# A nanobody against ribosomal protein bL9

The target is bL9, a protein of the bacterial large ribosomal subunit, and the binder is a 122-residue nanobody.

Target: MRKEKGMKIILKEDVKGLGKAGAIVNVAEGYGRNFLLPQKKAVDATPDNLKKAEKEKKKEEEKQKHLIVDAQELAKKVNEYSITISRQVGEGEKMFGAVTSSDIAEALKKEGINIDKRQVYIEKPIKDLGLFQVPIKIHQDITSLLKVWIVKA

Starting nanobody: QVQLQESGGGLVQAGDSLRLSCTTSGSTFSDYAFGWFRQAPGEEREFGASISRGGVTNYADSVKGRFTISRDNAKNTVYLQMNSLKAEDTAVYYCAAWLGGSRPGGRIHVYWGQGTQVTVSS

Folding the sequences together gives this model.
Amino acid sequence: MRKEKGMKIILKEDVKGLGKAGAIVNVAEGYGRNFLLPQKKAVDATPDNLKKAEKEKKKEEEKQKHLIVDAQELAKKVNEYSITISRQVGEGEKMFGAVTSSDIAEALKKEGINIDKRQVYIEKPIKDLGLFQVPIKIHQDITSLLKVWIVKA
Amino acid sequence: QVQLQESGGGLVQAGDSLRLSCTTSGSTFSDYAFGWFRQAPGEEREFGASISRGGVTNYADSVKGRFTISRDNAKNTVYLQMNSLKAEDTAVYYCAAWLGGSRPGGRIHVYWGQGTQVTVSS
């Protein structure tokens, strides 16, 4: 009984049914040689490419460590941080206009804190003066509470 | 409903100290958290310091180490001790009060005083 000849490759991108980018897999020689390699979806698992893949993997792991640490530091900074947004009011202290997630993101940017408006969790634009504790999603499973003071101009 | 009255503002020289007071009426003082905000000419009102019902304090970076917020529940008074004053500290200072305990996404009504002027000359 003869096994079909295979080749060992390193994936350069996610391939459904085969693996994630960076994975070392065995594939049929025709599939690797005529599809994966020419389309640059993978490279041969030569000794040199294996060393490169390991170096790239370690570099990516170190990068992820730094991202988590940076997110934790940012979360501490944002948690209980206070920003103040001024709005004009009319009779009965009714605000002209509302405060949106975009307004909050812009106010944070002025303080040197870069947060995308999609990380700012408000159910709807805020139409009242007061103090609001607004959840800010810093990273997966890391959320801070920002104090947003909406005051009369 | 709580009513707030600031006092103790004035004209001082850089390097001086000044103590602001904020007295309350109309409600139970011990139920409230308090804060001091300031607004310089032509600028937006900014957070300075806060103190919780239980005495936990928080400060803006610009005043940390120079300003101290405190409360005296027996006198229904909140204080802001301002040391090593700078020209940049010139502003109208506002006392603020709110009921403690808030939930994420919730609104908290804030009561404001009328403000007291602090002017720091070089």

All structures and outcomes here are computed, so statements about binding are predictions and not measurements. Residues are numbered sequentially along each chain, not by an antibody scheme.

The starting design lays CDR3 along a target strand, with the backbones of its Gly105 and Ile108 hydrogen-bonded to those of the target's Gln133 and Leu131. Nearby in CDR3, Ser102 hydrogen-bonds to Gln133, Pro104 rests on Leu145, and Arg107 lies against Asp128 and Phe132 while bonding to the Leu129 backbone.

The nanobody's Trp98 and Val110 cover the target's Leu131 and Trp149. Framework residues Phe37, Phe47 and Trp112 meet the target's Trp149, Ser82 and Val151, respectively, and Asn58 of CDR2 bonds to the target's Glu80 backbone. Each variant substitutes nanobody residues in the current lead, initially this design, and is judged against it.

## 1. Arg107Met

Arg107Met is predicted to destabilize the complex severely, and no reliable binding geometry emerges. In the lead, this CDR3 arginine lies against the target's Asp128 and Phe132 and hydrogen-bonds to the Leu129 backbone. Methionine keeps a long, flexible chain but has neither the charge nor the hydrogen-bond donors, which suggests that the guanidinium group matters.

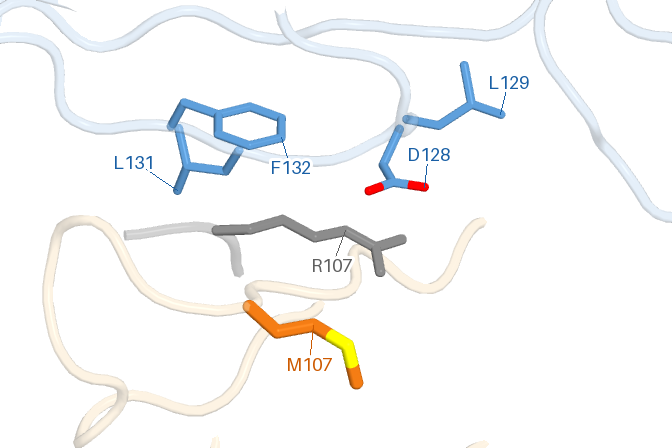
Arg107Met overlaid on the lead's pose, with the old side chain gray, the new one orange, and target residues Asp128, Leu129, Leu131 and Phe132 blue. Only one of the repeated predictions is pictured each time, with dashes for its possible hydrogen bonds; the description keeps to bonds found in a majority of the models.

## 2. Ile108Leu

With Ile108Leu in CDR3, predicted stability is essentially unchanged. Leucine preserves the backbone bond and packing with the target's Leu131 and also reaches Gln133 and Lys147. The nanobody repositions, gaining a salt bridge from Arg107 to the target's Asp128 but losing contacts that include Asn58 with Glu80 and Trp112 with Val151. Gains and losses seem to cancel, and isoleucine stays.

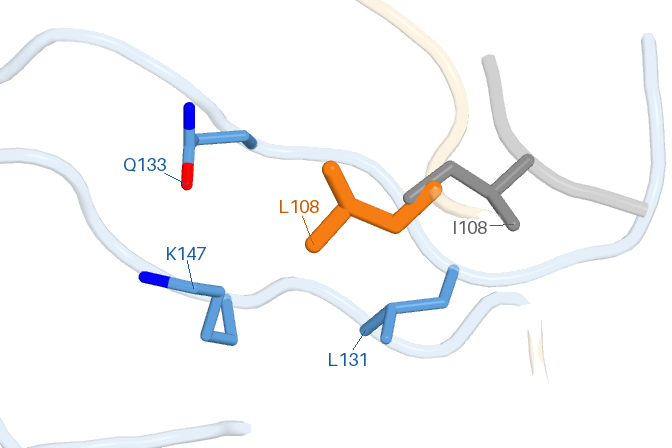
Ile108Leu with the target's Leu131, Gln133 and Lys147.

## 3. His109Lys

His109Lys is predicted to stabilize the complex, and this variant becomes the current lead. Neither side chain makes a persistent contact with bL9, so the interface offers no direct explanation. Position 109 lies between the contacting CDR3 residues Ile108 and Val110, and an effect on loop conformation or charge is conceivable.

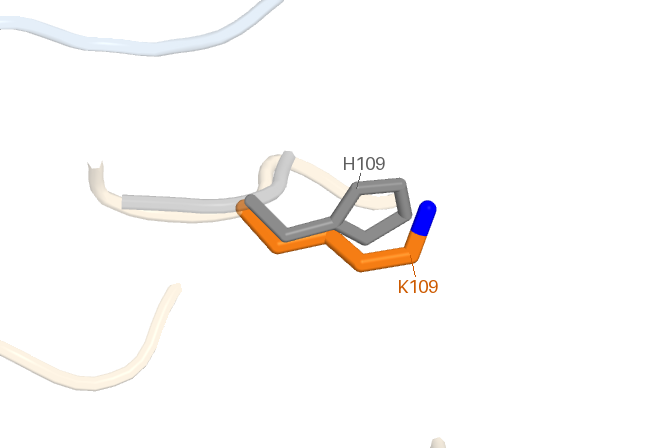
His109Lys, with no target residue near enough to draw.

## 4. Ser52Thr/Gly54Ser/Gly101Leu

The combination Ser52Thr/Gly54Ser/Gly101Leu stabilizes the modelled complex, and all three substitutions are carried forward. The CDR2 positions, 52 and 54, have no lasting target contact before or after. In CDR3, Gly101 only grazes the target's Gln133, whereas leucine supplies a side chain to lean against it. The framework's Phe47 also gains a backbone hydrogen bond to the target's Thr84. Either contact might help, but no single substitution can be credited.

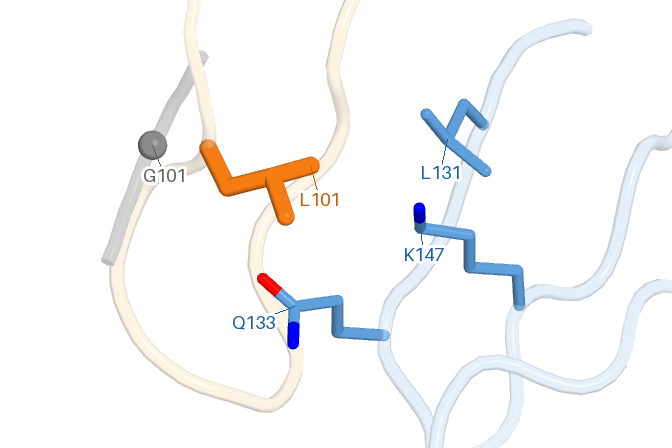
Gly101Leu beside the target's Leu131, Gln133 and Lys147.

## 5. Ala33Asp/Leu99Pro/Ser102Arg

Ala33Asp/Leu99Pro/Ser102Arg brings a large predicted destabilization, leaving the nanobody without a dependable placement. In the current lead, Ala33 of CDR1 and Leu99 of CDR3 make no sustained target contact, and Ser102 now only brushes the target's Gln133. The variant adds two charges and a proline's backbone restriction at once, so it cannot show which is responsible.

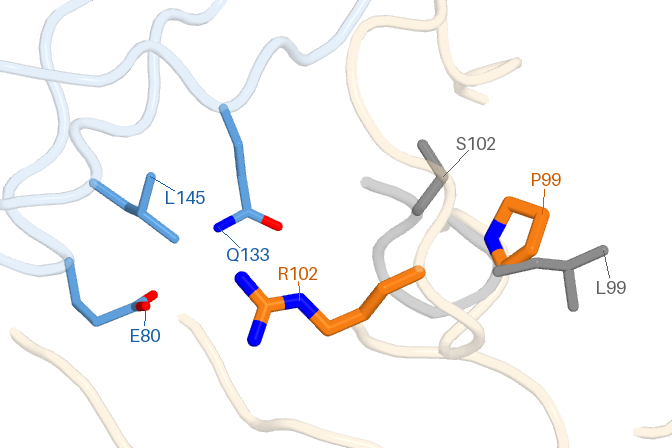
Ser102Arg and Leu99Pro overlaid on the lead's pose, with the target's Glu80, Gln133 and Leu145.

## 6. Ser102Arg

On its own, Ser102Arg is predicted to destabilize the complex greatly, so it could account for the previous result. The serine's light contact with the target's Gln133 disappears, and arginine finds no steady partner. So small a loss hardly explains the effect; perhaps a long, charged side chain disturbs this part of CDR3.

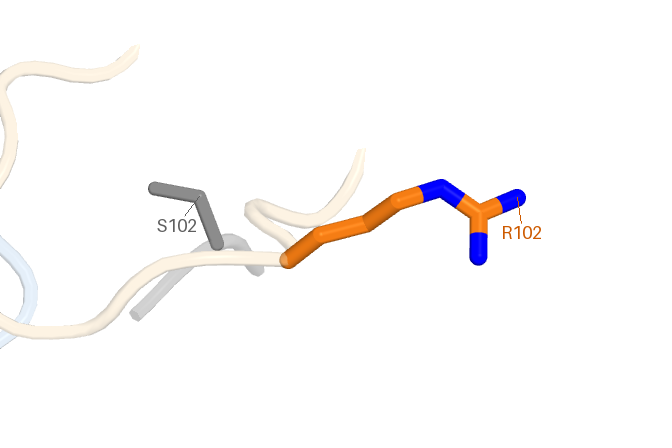
Ser102Arg with the lead superposed on the new pose, and no target residue within drawing range.

## 7. Asn58Ser/Gly106Thr/Ile108Tyr

For Asn58Ser/Gly106Thr/Ile108Tyr, the prediction is a sharply destabilized complex with no well-defined pose. Serine may be too short to reproduce Asn58's bond to the target's Glu80 backbone. Threonine adds branching where Gly106 skims target residues 131 to 133, and tyrosine puts a large ring where Ile108 meets Leu131. Any of these could contribute.

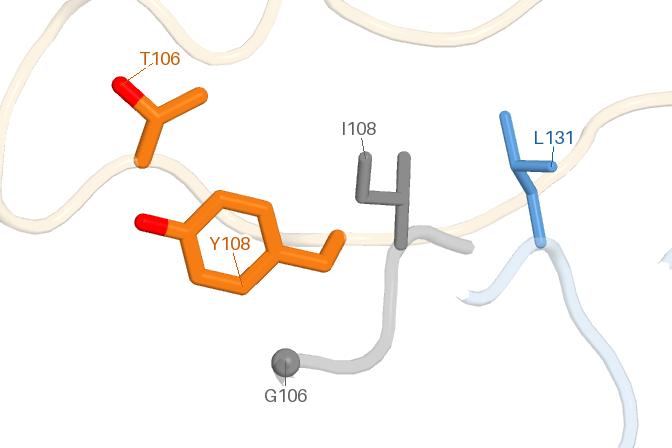
Ile108Tyr and Gly106Thr placed on the lead's pose, near the target's Leu131.

## 8. Ala33Asp

Ala33Asp alone is also enough to destabilize the predicted complex severely. Alanine has no regular target contact, and aspartate only just reaches the target's Lys147. The nanobody moves, and although CDR3 gains contacts with Gln133, Phe47 loses the target's Ser82 and Thr84, and Asn58 loses Glu80. A carboxylate at this CDR1 position may be hard to accommodate, even near a lysine.

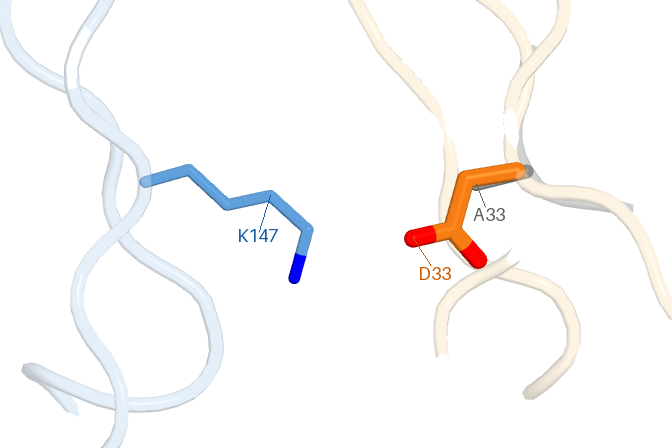
Ala33Asp and the target's Lys147, with the lead superposed on the new pose.

## 9. Gly100Leu

The model predicts that Gly100Leu destabilizes the complex. Leucine reaches the target's Lys147 from a CDR3 position that had no stable contact, but the nanobody resettles. Its Val56 meets Glu80, and the backbones of Leu101 and Arg103 bond to Gln133, while Phe47 leaves Ser82 and Thr84 and Pro104 leaves Pro135. Glycine's small size or flexibility may help the loop sit as it does in the lead.

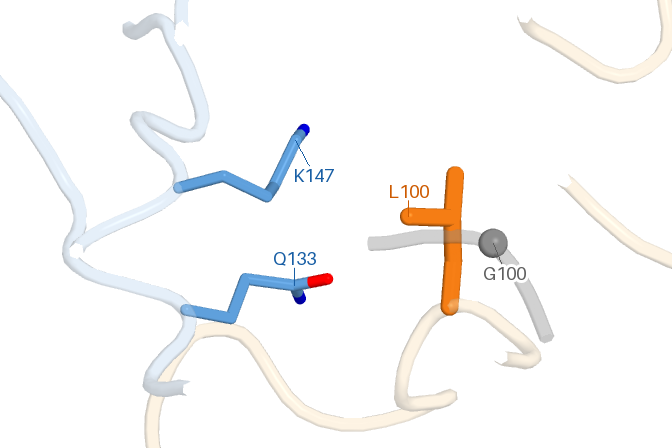
Gly100Leu with the target's Gln133 and Lys147, the lead superposed on the new pose.

## 10. Pro104Ser

Pro104Ser leaves the predicted stability about where it was. In the lead, this CDR3 proline sits against the target's Pro135 and Leu145; serine keeps Pro135 and adds a backbone hydrogen bond to Gln133. In the altered pose, Phe47 loses Ser82 and Thr84 and Gly105 loses its bond to Gln133, while Thr52 and Val56 engage the target's Glu80, and Glu44 meets Lys152. The exchange looks roughly even, and proline is retained.

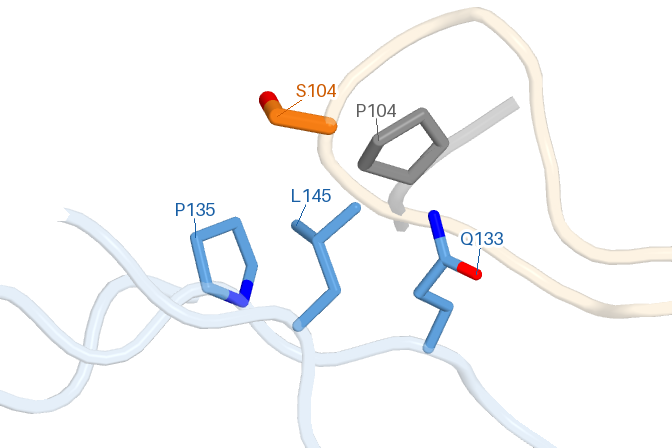
Pro104Ser with the target's Gln133, Pro135 and Leu145.

## 11. Asn58Gln

Lengthening the CDR2 amide with Asn58Gln is predicted to destabilize the complex. Glutamine gives up the bond to the target's Glu80 backbone, instead lying against Tyr81 and hydrogen-bonding to both the backbone and side chain of Ser82. Despite some gains elsewhere, Phe47 loses Ser82 and Thr84, and Val110 loses Gly130. The longer side chain may win its bonds at the expense of the neighboring framework fit.

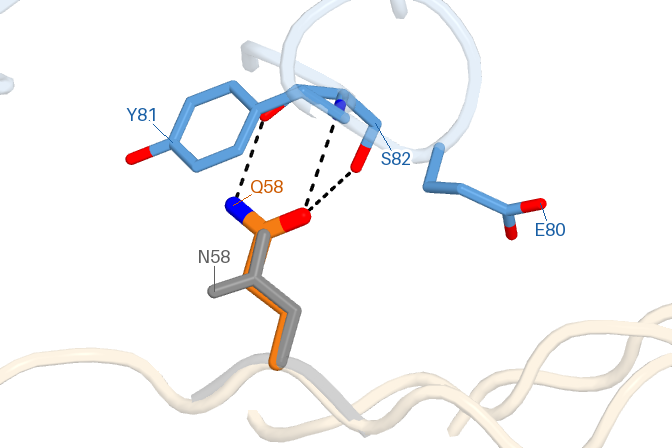
Asn58Gln with the target's Glu80, Tyr81 and Ser82, the lead superposed on the new pose.

## 12. Pro104Phe

Pro104Phe destabilizes the computed complex. Like serine, phenylalanine makes a backbone bond to the target's Gln133, but it keeps neither Pro135 nor Leu145. As the nanobody reorients, its Glu44 forms a salt bridge with Lys152, Asn58 switches from Glu80 to Ser82, and Phe47 loses Ser82 and Thr84. Since serine is tolerated, the ring's bulk is a likelier cause than the loss of proline.

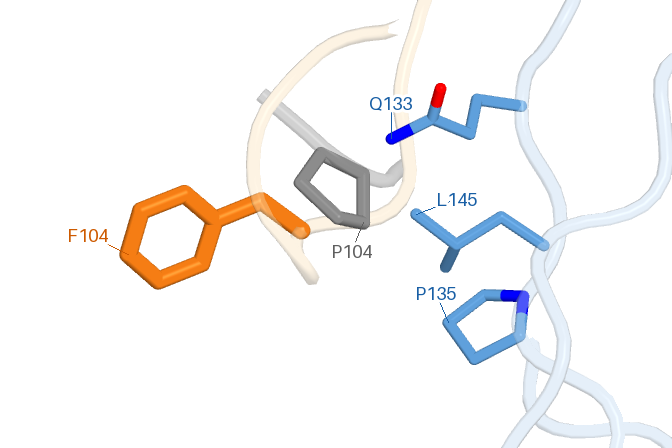
Pro104Phe with the target's Gln133, Pro135 and Leu145.

## 13. Gly106Asn

Gly106Asn is predicted to stabilize the complex and joins the current lead. Glycine lightly touches the target's Leu131, Phe132 and Gln133, and asparagine grazes only the first two, so new contacts do not explain the gain. Asparagine readily adopts turn conformations otherwise typical of glycine, and it might steady CDR3 between the contacting Gly105 and Arg107.

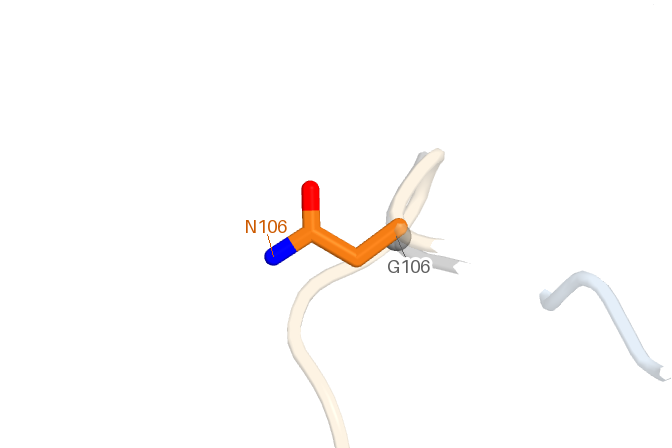
Gly106Asn, with no target residue close enough to be shown.

## 14. Pro104Phe/Gly105Tyr/Ile108Asn

A large destabilization is predicted for Pro104Phe/Gly105Tyr/Ile108Asn, which yields no trustworthy pose. Pro104Phe is already unfavorable in the preceding lead. Here tyrosine also adds bulk where Gly105 pairs with the target's Gln133 backbone, and polar asparagine replaces the hydrocarbon that Ile108 sets against Leu131. Their shares of the effect cannot be separated.

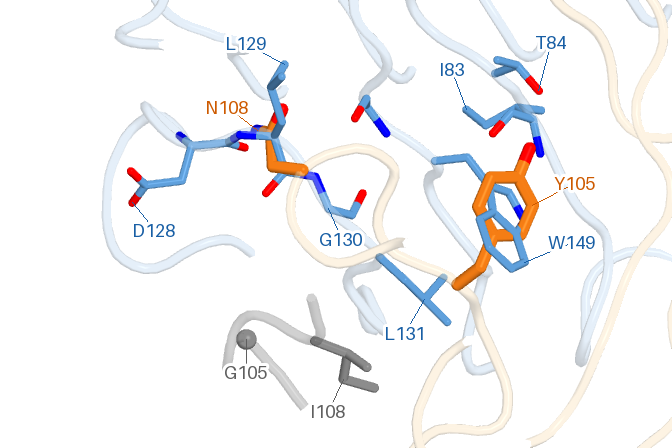
Ile108Asn and Gly105Tyr overlaid on the lead's pose, with target residues including Gly130, Leu131 and Trp149.

## 15. Ser102Asn/Gly105Met/Ile108Val

Ser102Asn/Gly105Met/Ile108Val strongly destabilizes the modelled complex, and the binding mode becomes uncertain. Asparagine enlarges a residue at the fringe of the target's Gln133, and valine shortens the side chain against Leu131. Methionine is the most drastic substitution, since Gly105 may need its compactness to bond to the Gln133 backbone, but this variant does not isolate it.

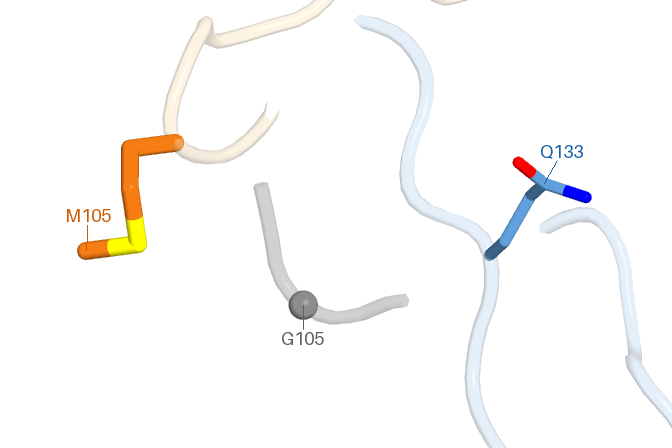
Gly105Met placed on the lead's pose, beside the target's Gln133.

## 16. Asn58Tyr/Gly105Tyr/Ile108Trp

Asn58Tyr/Gly105Tyr/Ile108Trp is likewise predicted to destabilize the complex greatly, with no convincing docked arrangement. Large rings replace residues that hydrogen-bond to the target backbone at Glu80, Gln133 and Leu131, respectively. Such bonds need a close approach, so crowding is plausible, though it cannot be pinned on one position.

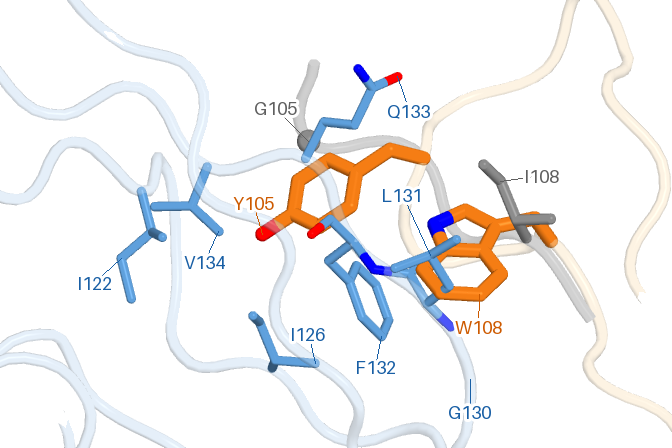
Ile108Trp and Gly105Tyr overlaid on the lead's pose, with target residues including Leu131, Phe132 and Gln133.

## 17. Arg107Tyr

With Arg107Tyr, the predicted complex is heavily destabilized and the nanobody cannot be placed with confidence. Tyrosine could in principle stack on the target's Phe132 and donate a hydrogen bond, but it lacks arginine's flexible reach to the Leu129 backbone and its positive charge beside Asp128. Together with the methionine result, this suggests that nonpolar surface cannot stand in for arginine.

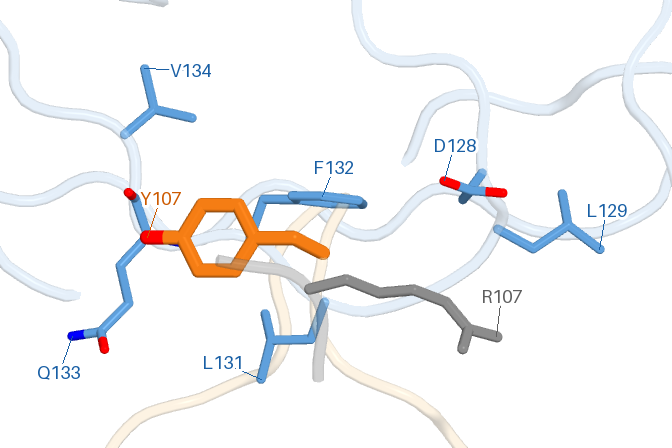
Arg107Tyr placed on the lead's pose, with target residues including Asp128, Leu129 and Phe132.

## 18. Pro104Lys/Arg107Lys/Ile108Phe

The prediction for Pro104Lys/Arg107Lys/Ile108Phe is a major destabilization, without a credible pose. Lysine at 104 brings a charge to the target's nonpolar Pro135 and Leu145, and phenylalanine enlarges the residue on Leu131. Lysine at 107 keeps the charge near Asp128 but lacks the flat guanidinium group. With all three changed, whether lysine alone could replace arginine remains open.

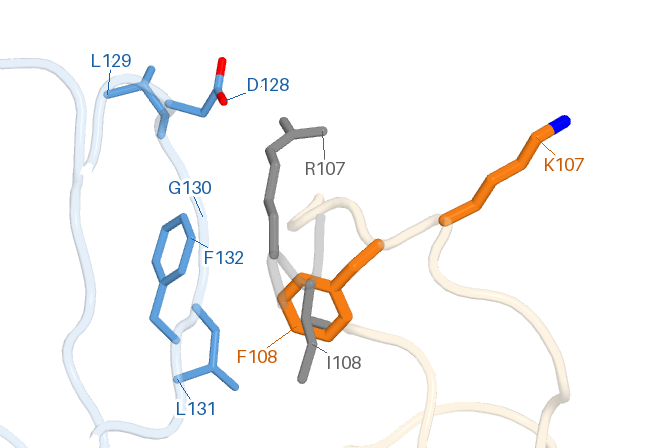
Ile108Phe and Arg107Lys overlaid on the lead's pose, with target residues Asp128 through Phe132.

## What bL9 wants from a binder

The best design carries Ser52Thr/Gly54Ser/Gly101Leu/Gly106Asn/His109Lys. It is predicted to form a far more stable complex than the starting nanobody, with a confidently modelled interface.

Final nanobody: QVQLQESGGGLVQAGDSLRLSCTTSGSTFSDYAFGWFRQAPGEEREFGASITRSGVTNYADSVKGRFTISRDNAKNTVYLQMNSLKAEDTAVYYCAAWLGLSRPGNRIKVYWGQGTQVTVSS

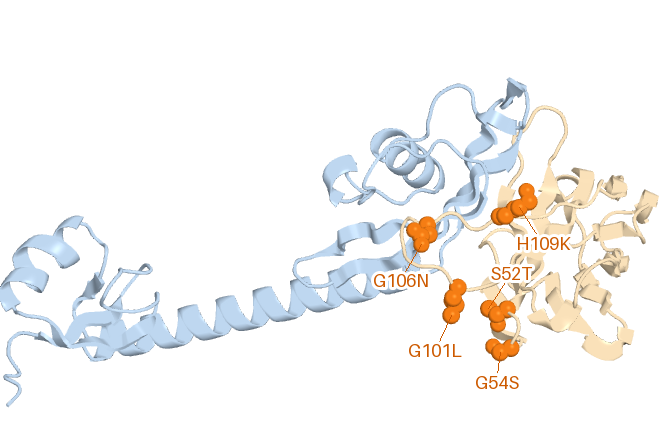
The final complex, with the target pale blue, the nanobody pale orange, and side chains that differ from the start as orange spheres.

The predictions favor a CDR3 whose Gly105 and Ile108 pair with the target backbone at Gln133 and Leu131. They favor arginine at 107, facing the target's Asp128, Leu129 and Phe132; isoleucine or leucine at 108, against Leu131; and a compact proline or serine at 104, beside Pro135. Glycine is the cautious choice at 105, though it is replaced only in combinations.

Around that loop, the modelled interface rests on the nanobody's hydrophobic Phe37, Phe47, Trp98, Val110 and Trp112, which together cover the target's Leu131, Trp149 and Val151; none is varied here. At the edge, asparagine at 58, bonded to the target's Glu80 backbone, is preferred to glutamine.

The predicted gains come from positions with little or no initial contact: Lys109, Asn106, and Thr52, Ser54 and Leu101 as a group. Such positions are not all permissive, however. The predictions argue against aspartate at 33, leucine at 100 and arginine at 102, as well as phenylalanine at 104 and methionine or tyrosine at 107. They favor refining the residues around the existing interface while preserving its backbone pairing and hydrophobic fit.